The target is a bacterial 8-oxo-dGTP diphosphatase, an enzyme that breaks down an oxidized nucleotide before it can be built into DNA. The sequence used may be one domain of the protein. The binder is a minibinder of 85 residues.

Target sequence: MSSTTNELIQVTCAIIVDNGRILAALRSRQMSQSWKWEFPGGKIDKGETAEECVIREIKEELNILITVSESLTPTIHSYPDKTIELIPFICSIKEGTVTAVEHEKVSWFSLEELKSLNWADADLPVMEEFVKRQVVKV

Starting binder sequence: QERRRRRRRRDRYGEEEEVNEEDNRLFLRAYDYLMRTMFRFLREGRFPGALDAFARLEESDLDPEEKRFLLQELASILRFYLAAQ

The two are predicted to dock like this:
Amino acid sequence: MSSTTNELIQVTCAIIVDNGRILAALRSRQMSQSWKWEFPGGKIDKGETAEECVIREIKEELNILITVSESLTPTIHSYPDKTIELIPFICSIKEGTVTAVEHEKVSWFSLEELKSLNWADADLPVMEEFVKRQVVKV
Amino acid sequence: QERRRRRRRRDRYGEEEEVNEEDNRLFLRAYDYLMRTMFRFLREGRFPGALDAFARLEESDLDPEEKRFLLQELASILRFYLAAQ
Repeated sequence: MSSTTNELIQVTCAIIVDNGRILAALRSRQMSQSWKWEFPGGKIDKGETAEECVIREIKEELNILITVSESLTPTIHSYPDKTIELIPFICSIKEGTVTAVEHEKVSWFSLEELKSLNWADADLPVMEEFVKRQVVKV
Repeated sequence: QERRRRRRRRDRYGEEEEVNEEDNRLFLRAYDYLMRTMFRFLREGRFPGALDAFARLEESDLDPEEKRFLLQELASILRFYLAAQ
């Protein structure tokens, strides 16, 4: 009998679109999936919806208020000690300006630029679905 | 150092990292410059600008690990565009 127990962690992320550019964050060397790009977000707290979570997390991390317009397909990725369900939302900025809160490594990318980045495993399919949707939208 | 006031932040999975705000600001400026310059040169077919970007990165005050990452990013972007030729 295996003694390993994988924790399921539900995580939201925000694809924040502003003037045709998309915000992404770089994971640090100290973290799993080190030096890979991801969409900003966070774990869902007890008692909140995924949409409430992503809004709260983005306010905390980037000091902006976002509006959620759509959701994309959640992805599930298993790591040795945990399983991540990543729940993505397409968002726009309602109030504020991302000032690249100094403790965050974030940057803005065009659609072409997104495709060239080295994405975290859970985020790669999310980025691919997002890009496909933008091409279909004309 | 007690002066650099390392901040702890949690990533979206709850993993912690130490953060230095000035180092992040320097990194973001360098990254943005290099990425914008690289993509512009590649879209315009102007390869010599990419070599200048590598040289400027080498001379920067960035942390050595950040320099290595940015050098790898520039090389990866270049390989991506060359493979698409």

The site on the target combined a greasy, aromatic part with a strongly charged one. Its nonpolar surface included V11, L26, W35, W37, L86 and F109. Around these lay acidic residues (E38, E102, E104, E112, D123) and basic ones (R27, R29, K43, K105, K115). The starting binder met this surface with two strands and the loop between them (R9 to V19), its first helix (E21 to R43) and its third helix (E66 to F80). The binder's R12 was the most connected residue, with salt bridges to the target's E38 and D123.

All structures described here are predictions, and the binding outcomes were derived from interface scores on those models, not from experiments. Whether any of these designs really binds is unknown.

## Mutant 1: R9H + F27Y

Relative to the starting design, R9H + F27Y was predicted to weaken binding. On the binder's first strand, R9 had packed against the target's H103 and formed a salt bridge with E104. F27, on the first helix, had rested on the target's L26 and K105. Neither new side chain was placed reliably, so their contacts are unknown. Histidine carries a positive charge less dependably than arginine, which may have suited acidic E104 poorly. The starting design was kept.

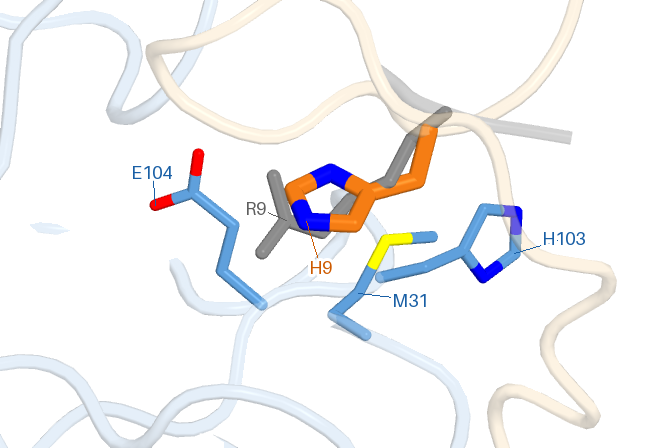
R9H near the target's M31, H103 and E104, with the old side chain gray, the new one orange and the target's residues blue. These views use one predicted model apiece and draw its polar contacts as dashes; the text goes by what most predictions agree on, which may be fewer bonds.

## Mutant 2: E16A + E21Q

The substitutions E16A + E21Q were expected to hurt binding. E16, on the binder's second strand, had no steady contact before or after. E21, at the start of the first helix, had sat against the target's E102, a like charge, and Q21 lost that contact. Relieving repulsion might have been expected to help, but the binder's R9 also lost its salt bridge with the target's E104, which may have outweighed it. The starting design still stood.

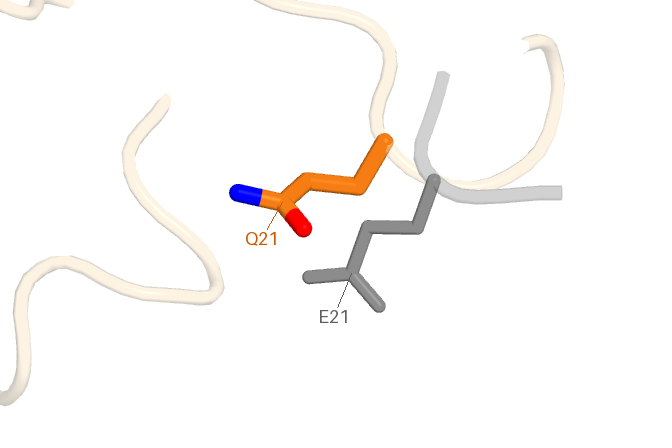
E21Q, with the old binder laid onto the new pose; no target residue is close enough to be drawn.

## Mutant 3: E17V + E65V

Together, E17V + E65V were predicted to strengthen binding. On the second strand, E17 had hydrogen-bonded to the target's S28 and packed on M31; V17 packed on Q30 and M31. On the third helix, E65 had made only slight contact with the target's R29 and W35, whereas V65 packed on both. Valine's nonpolar side chain probably suited M31 and W35 better than a charged one, though the two changes were not separated. This mutant became the best design so far.

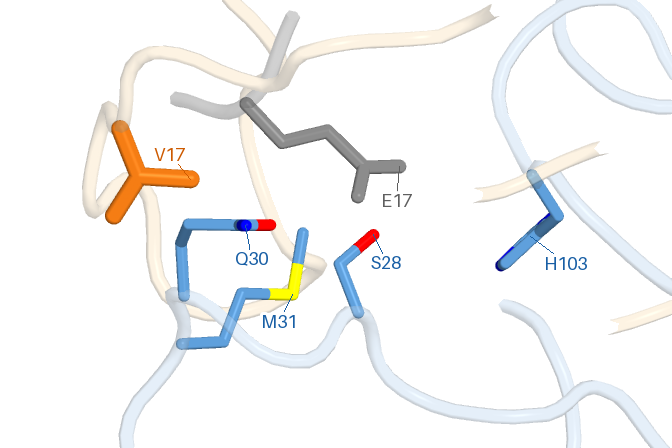
E17V near the target's S28, Q30, M31 and H103.

## Mutant 4: D11H + L28Q

Against that new best, D11H + L28Q was expected to hurt. The binder's D11 had paired with the target's R27 and packed on M31; H11 kept only the packing. On the first helix, L28 had packed on the target's E104 and K105, while Q28 hydrogen-bonded to the backbone of E104 and still touched K105. Losing an acid opposite R27 is a likely part of the cause, but the whole pose also shifted. The mutant was not carried forward.

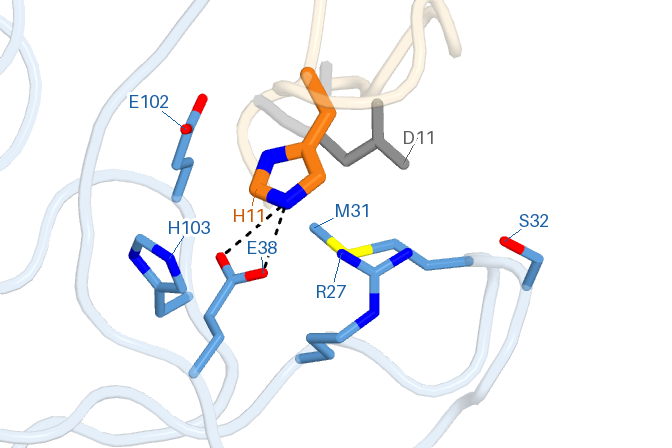
D11H near the target's R27, M31, S32, E38, E102 and H103.

## Mutant 5: M35S + F69W

M35S + F69W was also predicted to weaken binding. M35, on the binder's first helix, had packed on the target's F109, and S35 made no steady contact. On the third helix, F69 had packed on the target's W35; W69 reached L26 as well. The small, polar serine probably gave up useful nonpolar contact, and the larger aromatic did not make up for it. The best design so far was unchanged.

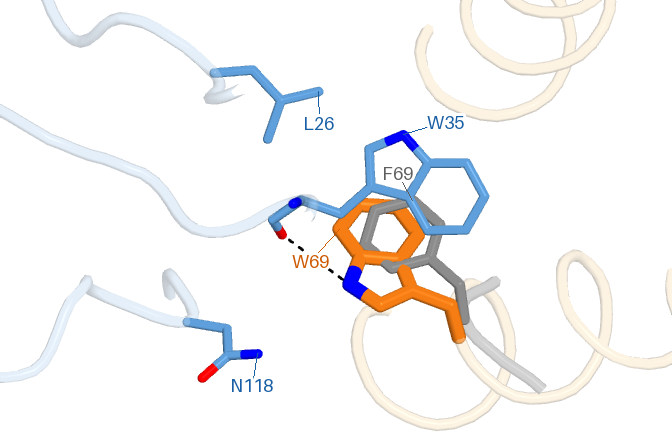
F69W near the target's L26, W35 and N118.

## Mutant 6: R9Q + F80Q

For R9Q + F80Q, predicted binding stayed about the same. R9 had held the target's E104 by a salt bridge and the backbone of E102 by a hydrogen bond. Q9 lost the first, kept the second and added a hydrogen bond to S28. Near the end of the third helix, Q80 packed on the target's K115 and S116 as F80 had, and also hydrogen-bonded to the backbone of K115. The new polar contacts may have offset the lost charge pair. With no gain, the mutant was set aside.

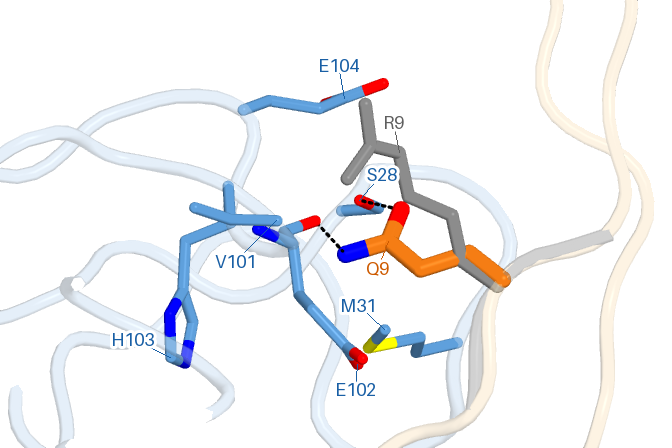
R9Q near the target's S28, M31, V101, E102, H103 and E104.

## Mutant 7: R10Y + F27L + E66K

The triple mutant R10Y + F27L + E66K was predicted to weaken binding greatly. The binder's R10 had made only slight contact with the target's M31 and E102. F27 had packed on W35, and E66, on the third helix, had formed a salt bridge with R29. None of the replacements was placed reliably. E66K exchanged an acid for a base close to R29, so repulsion is a plausible contributor, but the three effects cannot be divided. The best design so far remained in place.

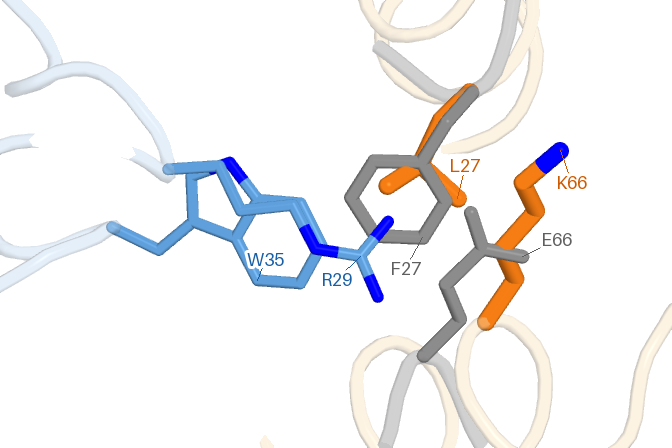
E66K and F27L near the target's R29 and W35.

## Mutant 8: R12Y + N24H + F80Y

R12Y + N24H + F80Y was likewise expected to hurt badly. R12, in the loop between the binder's strands, had bridged the target's E38 and D123, hydrogen-bonded to the backbone of F39 and packed on V11, E38, G41 and L86. N24 had hydrogen-bonded to E104, and F80 had packed on K115 and S116. The new side chains had no dependable positions. Tyrosine cannot supply arginine's positive charge to two acids, which is the likeliest single reason. The mutant was dropped.

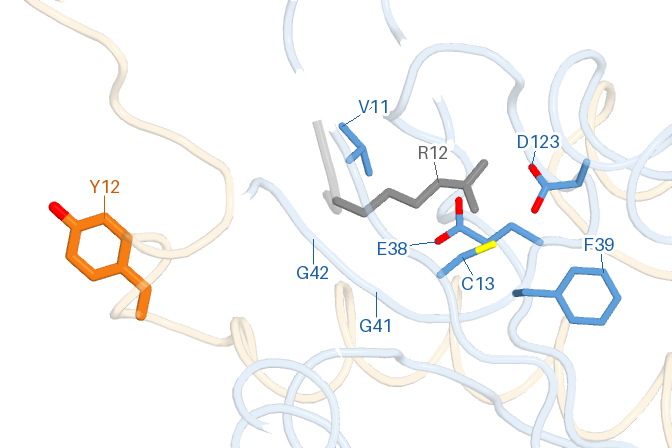
R12Y, laid onto the earlier design's pose, near the target's V11, C13, E38, F39, G41, G42 and D123.

## Mutant 9: R9Y + L28R + E73V

R9Y + L28R + E73V was predicted to weaken binding, though less severely than the previous mutant. R9 had its salt bridge with the target's E104, L28 packed on E104 and K105, and E73, on the third helix, lay only lightly near W37 and N118. The replacements could not be placed with confidence. Losing a positive charge beside E104 and adding one beside K105 may both have counted. The best design so far was retained.

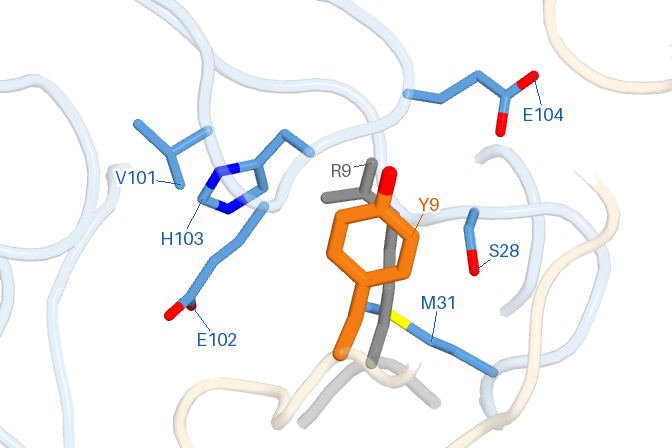
R9Y near the target's S28, M31, V101, E102, H103 and E104.

## Mutant 10: L28V + E73Q

L28V + E73Q was predicted to strengthen binding. V28 packed on the target's K105 but no longer on E104, as L28 had. Q73 kept a light contact with N118 and lost the one with W37. These contacts, slightly fewer than before, do not explain the gain. The pair was carried forward as the best design so far.

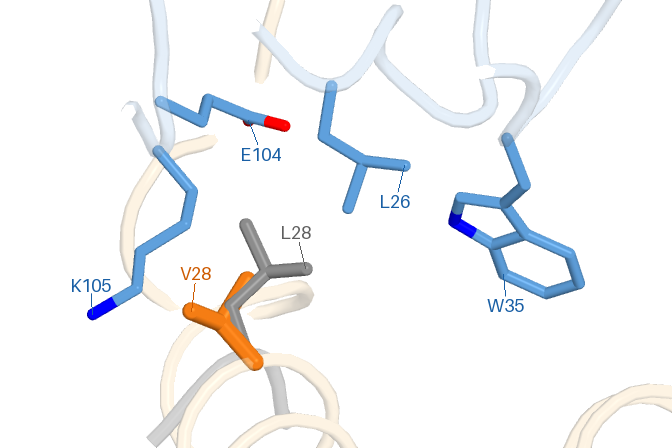
L28V near the target's L26, W35, E104 and K105.

## Mutant 11: E66N + F69G + S76A

With E66N + F69G + S76A, binding was predicted to strengthen greatly. All three positions lie on the third helix. E66 had paired with the target's R29 and packed on W35; N66 hydrogen-bonded to both. F69 had packed on W35, which G69 scarcely met. S76 had lightly touched S116, while A76 packed on N118. The binder's N24 and V28 now packed on W35, perhaps because removing the bulky F69 left them room. No single substitution can be credited. All three were kept in the new best design.

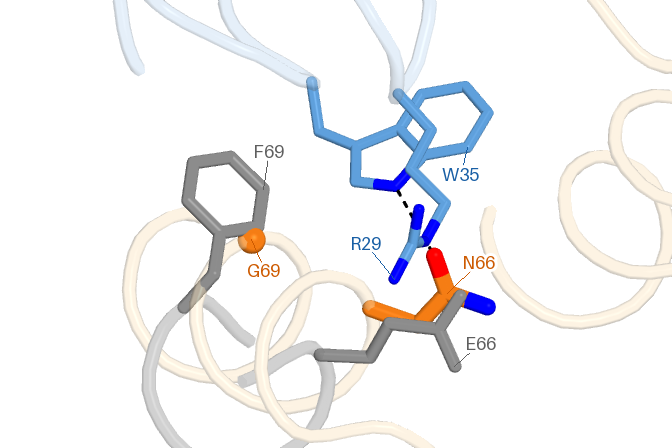
E66N and F69G, with the old binder laid onto the new pose, near the target's R29 and W35.

## Mutant 12: D11E + Q72E

D11E + Q72E was expected to hurt. E11 kept D11's salt bridge with the target's R27 and its packing on M31, and E72, on the third helix, kept Q72's hydrogen bond to N118. The losses came elsewhere: the binder's M35 came away from W37 and F109, and F39 from S116. Less nonpolar contact there could account for the result, but why these substitutions caused it is unclear. The best design so far was not replaced.

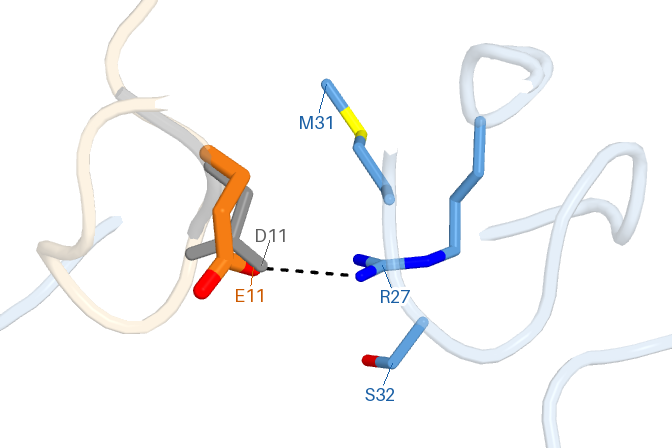
D11E near the target's R27, M31 and S32.

## Mutant 13: R9T + V65T + F80L

R9T + V65T + F80L was predicted to weaken binding greatly. R9 had hydrogen-bonded to the target's S28 and the backbone of E102, and paired with E104; T9 held nothing steadily. T65 touched R29 less than V65 had, and L80 kept S116 but lost K115. A short, uncharged threonine could not replace the long, positive R9, which probably mattered, though three changes came together. The mutant was discarded.

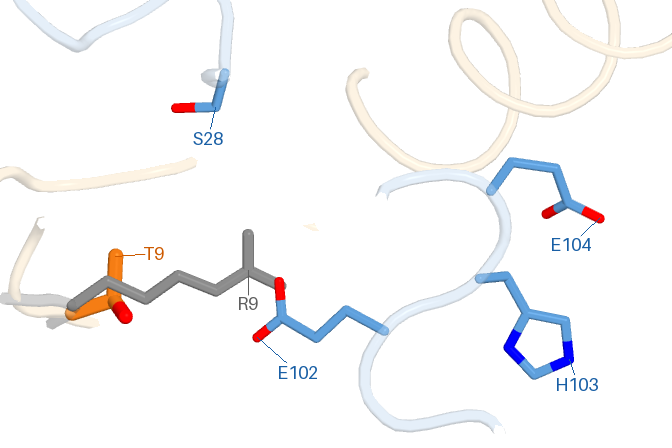
R9T near the target's S28, E102, H103 and E104.

## Mutant 14: R9L + V65E + Q72E

R9L + V65E + Q72E left predicted binding about level. L9 packed on the target's E104 but lost R9's salt bridge and hydrogen bonds. E65 still packed on R29 and added a hydrogen bond to S34, while E72 kept its hydrogen bond to N118. An acid beside R29 may have compensated for the lost arginine. The best design so far carried on unchanged.

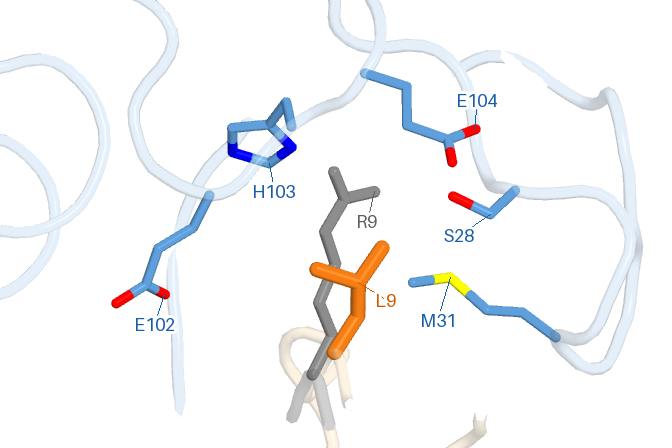
R9L near the target's S28, M31, E102, H103 and E104.

## Mutant 15: F80A + Y81H

F80A + Y81H was also expected to make little difference. A80 kept contact with the target's S116 but lost K115, and residue 81 had no steady contact in either form. The large F80 side chain apparently added little at this edge of the interface. Nothing was carried forward.

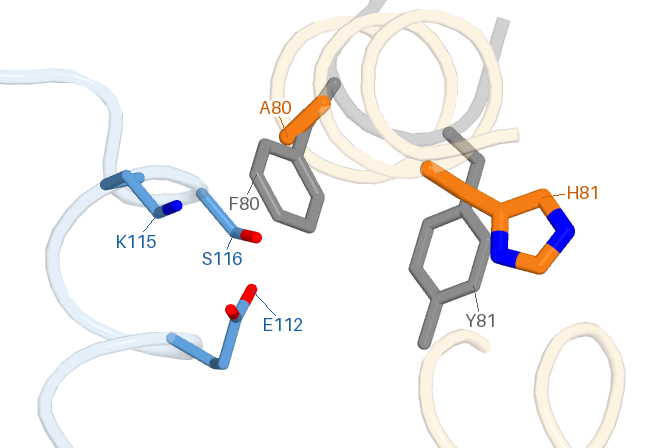
F80A and Y81H near the target's E112, K115 and S116.

## Mutant 16: D63S + A76F

D63S + A76F was predicted to weaken binding greatly. D63, in a binder loop, had paired with the target's R29, and S63 made no steady contact. F76 packed on S116, L117 and N118, more than A76 had, yet the binder's N66 lost its hydrogen bond to W35 and M35 its packing on W37. The bulk of F76 may have disturbed neighboring contacts, and the lost acid may also have mattered. The previous best was kept.

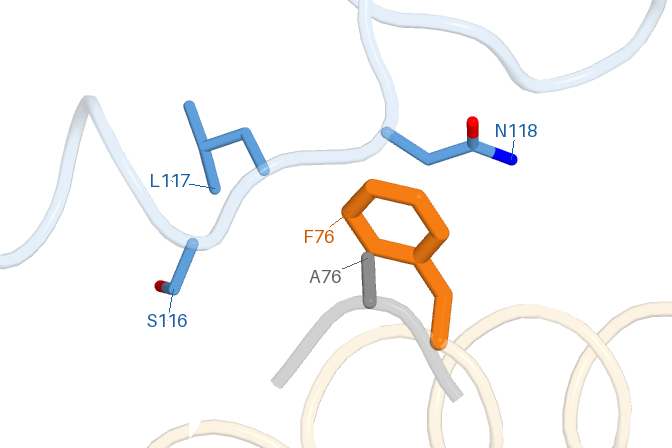
A76F near the target's S116, L117 and N118.

## Mutant 17: E21L + F27L

E21L + F27L was expected to hurt badly. Residue 21 had no steady contact before or after. L27 still packed on the target's W35 and added R29, but the binder's N24 and V28 left W35, and R9 lost its salt bridge with E104. Leucine lacks the aromatic ring that F27 had offered W35, a possible reason for the loss. The mutant was rejected.

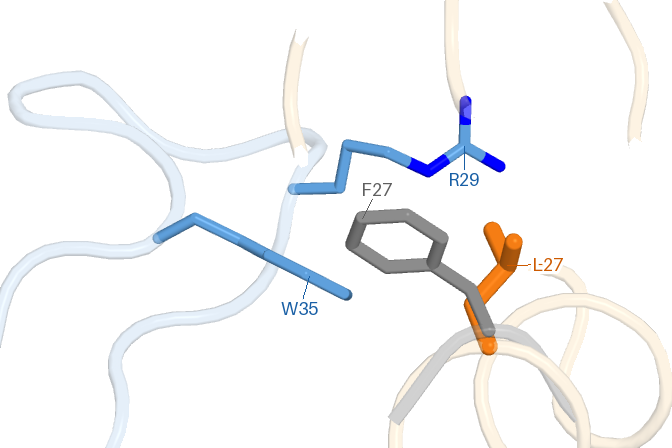
F27L near the target's R29 and W35.

## The final design

The best design overall was mutant 11, which carried E17V, E65V, L28V, E73Q, E66N, F69G and S76A. It was predicted to bind far more strongly than the starting design, and its modelled interface was a confident one.

Final binder sequence: QERRRRRRRRDRYGEEVEVNEEDNRLFVRAYDYLMRTMFRFLREGRFPGALDAFARLEESDLDPVNKRGLLQQLAAILRFYLAAQ

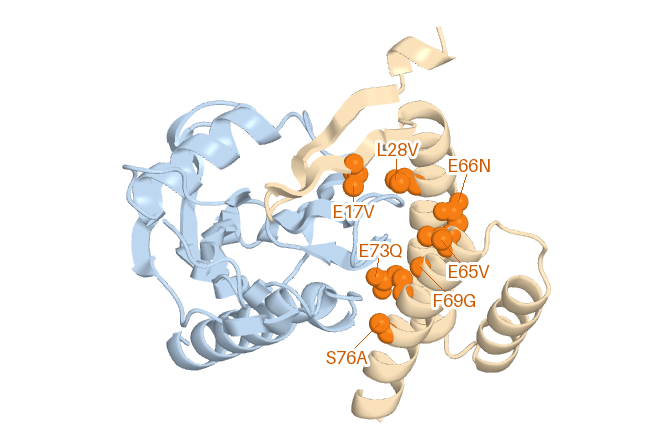
The whole final complex, with the target pale blue, the binder pale orange and the side chains that differ from the start shown as orange spheres.

## What this target wants from a binder

The predictions favored a charged anchor beside a modest, nonpolar helix face. At position 12, arginine served the target's E38 and D123, and its one replacement, made alongside others, came with a large predicted loss. At position 11, aspartate faced R27; neither histidine nor glutamate did better, although glutamate kept the same contacts. At position 9, arginine suited E102 and E104, but glutamine and leucine each appeared in mutants that held level, so it was helpful rather than clearly essential.

Around W35, the predictions favored phenylalanine at position 27, since every mutant that changed it fared worse, always with another substitution present. Small side chains suited the rest of this region: valine at 28, and glycine at 69 with asparagine at 66. Valine also did well at 17 and 65, though glutamate at 65 was tolerated in one combination. Position 80 accepted glutamine or alanine without a predicted loss.

What to avoid, on this evidence, is a positive charge near R29 or K105, the loss of acids facing R27 and R29, and bulk at positions 69 and 76. Most of these lessons rest on substitutions made together, so they are leads to test one at a time.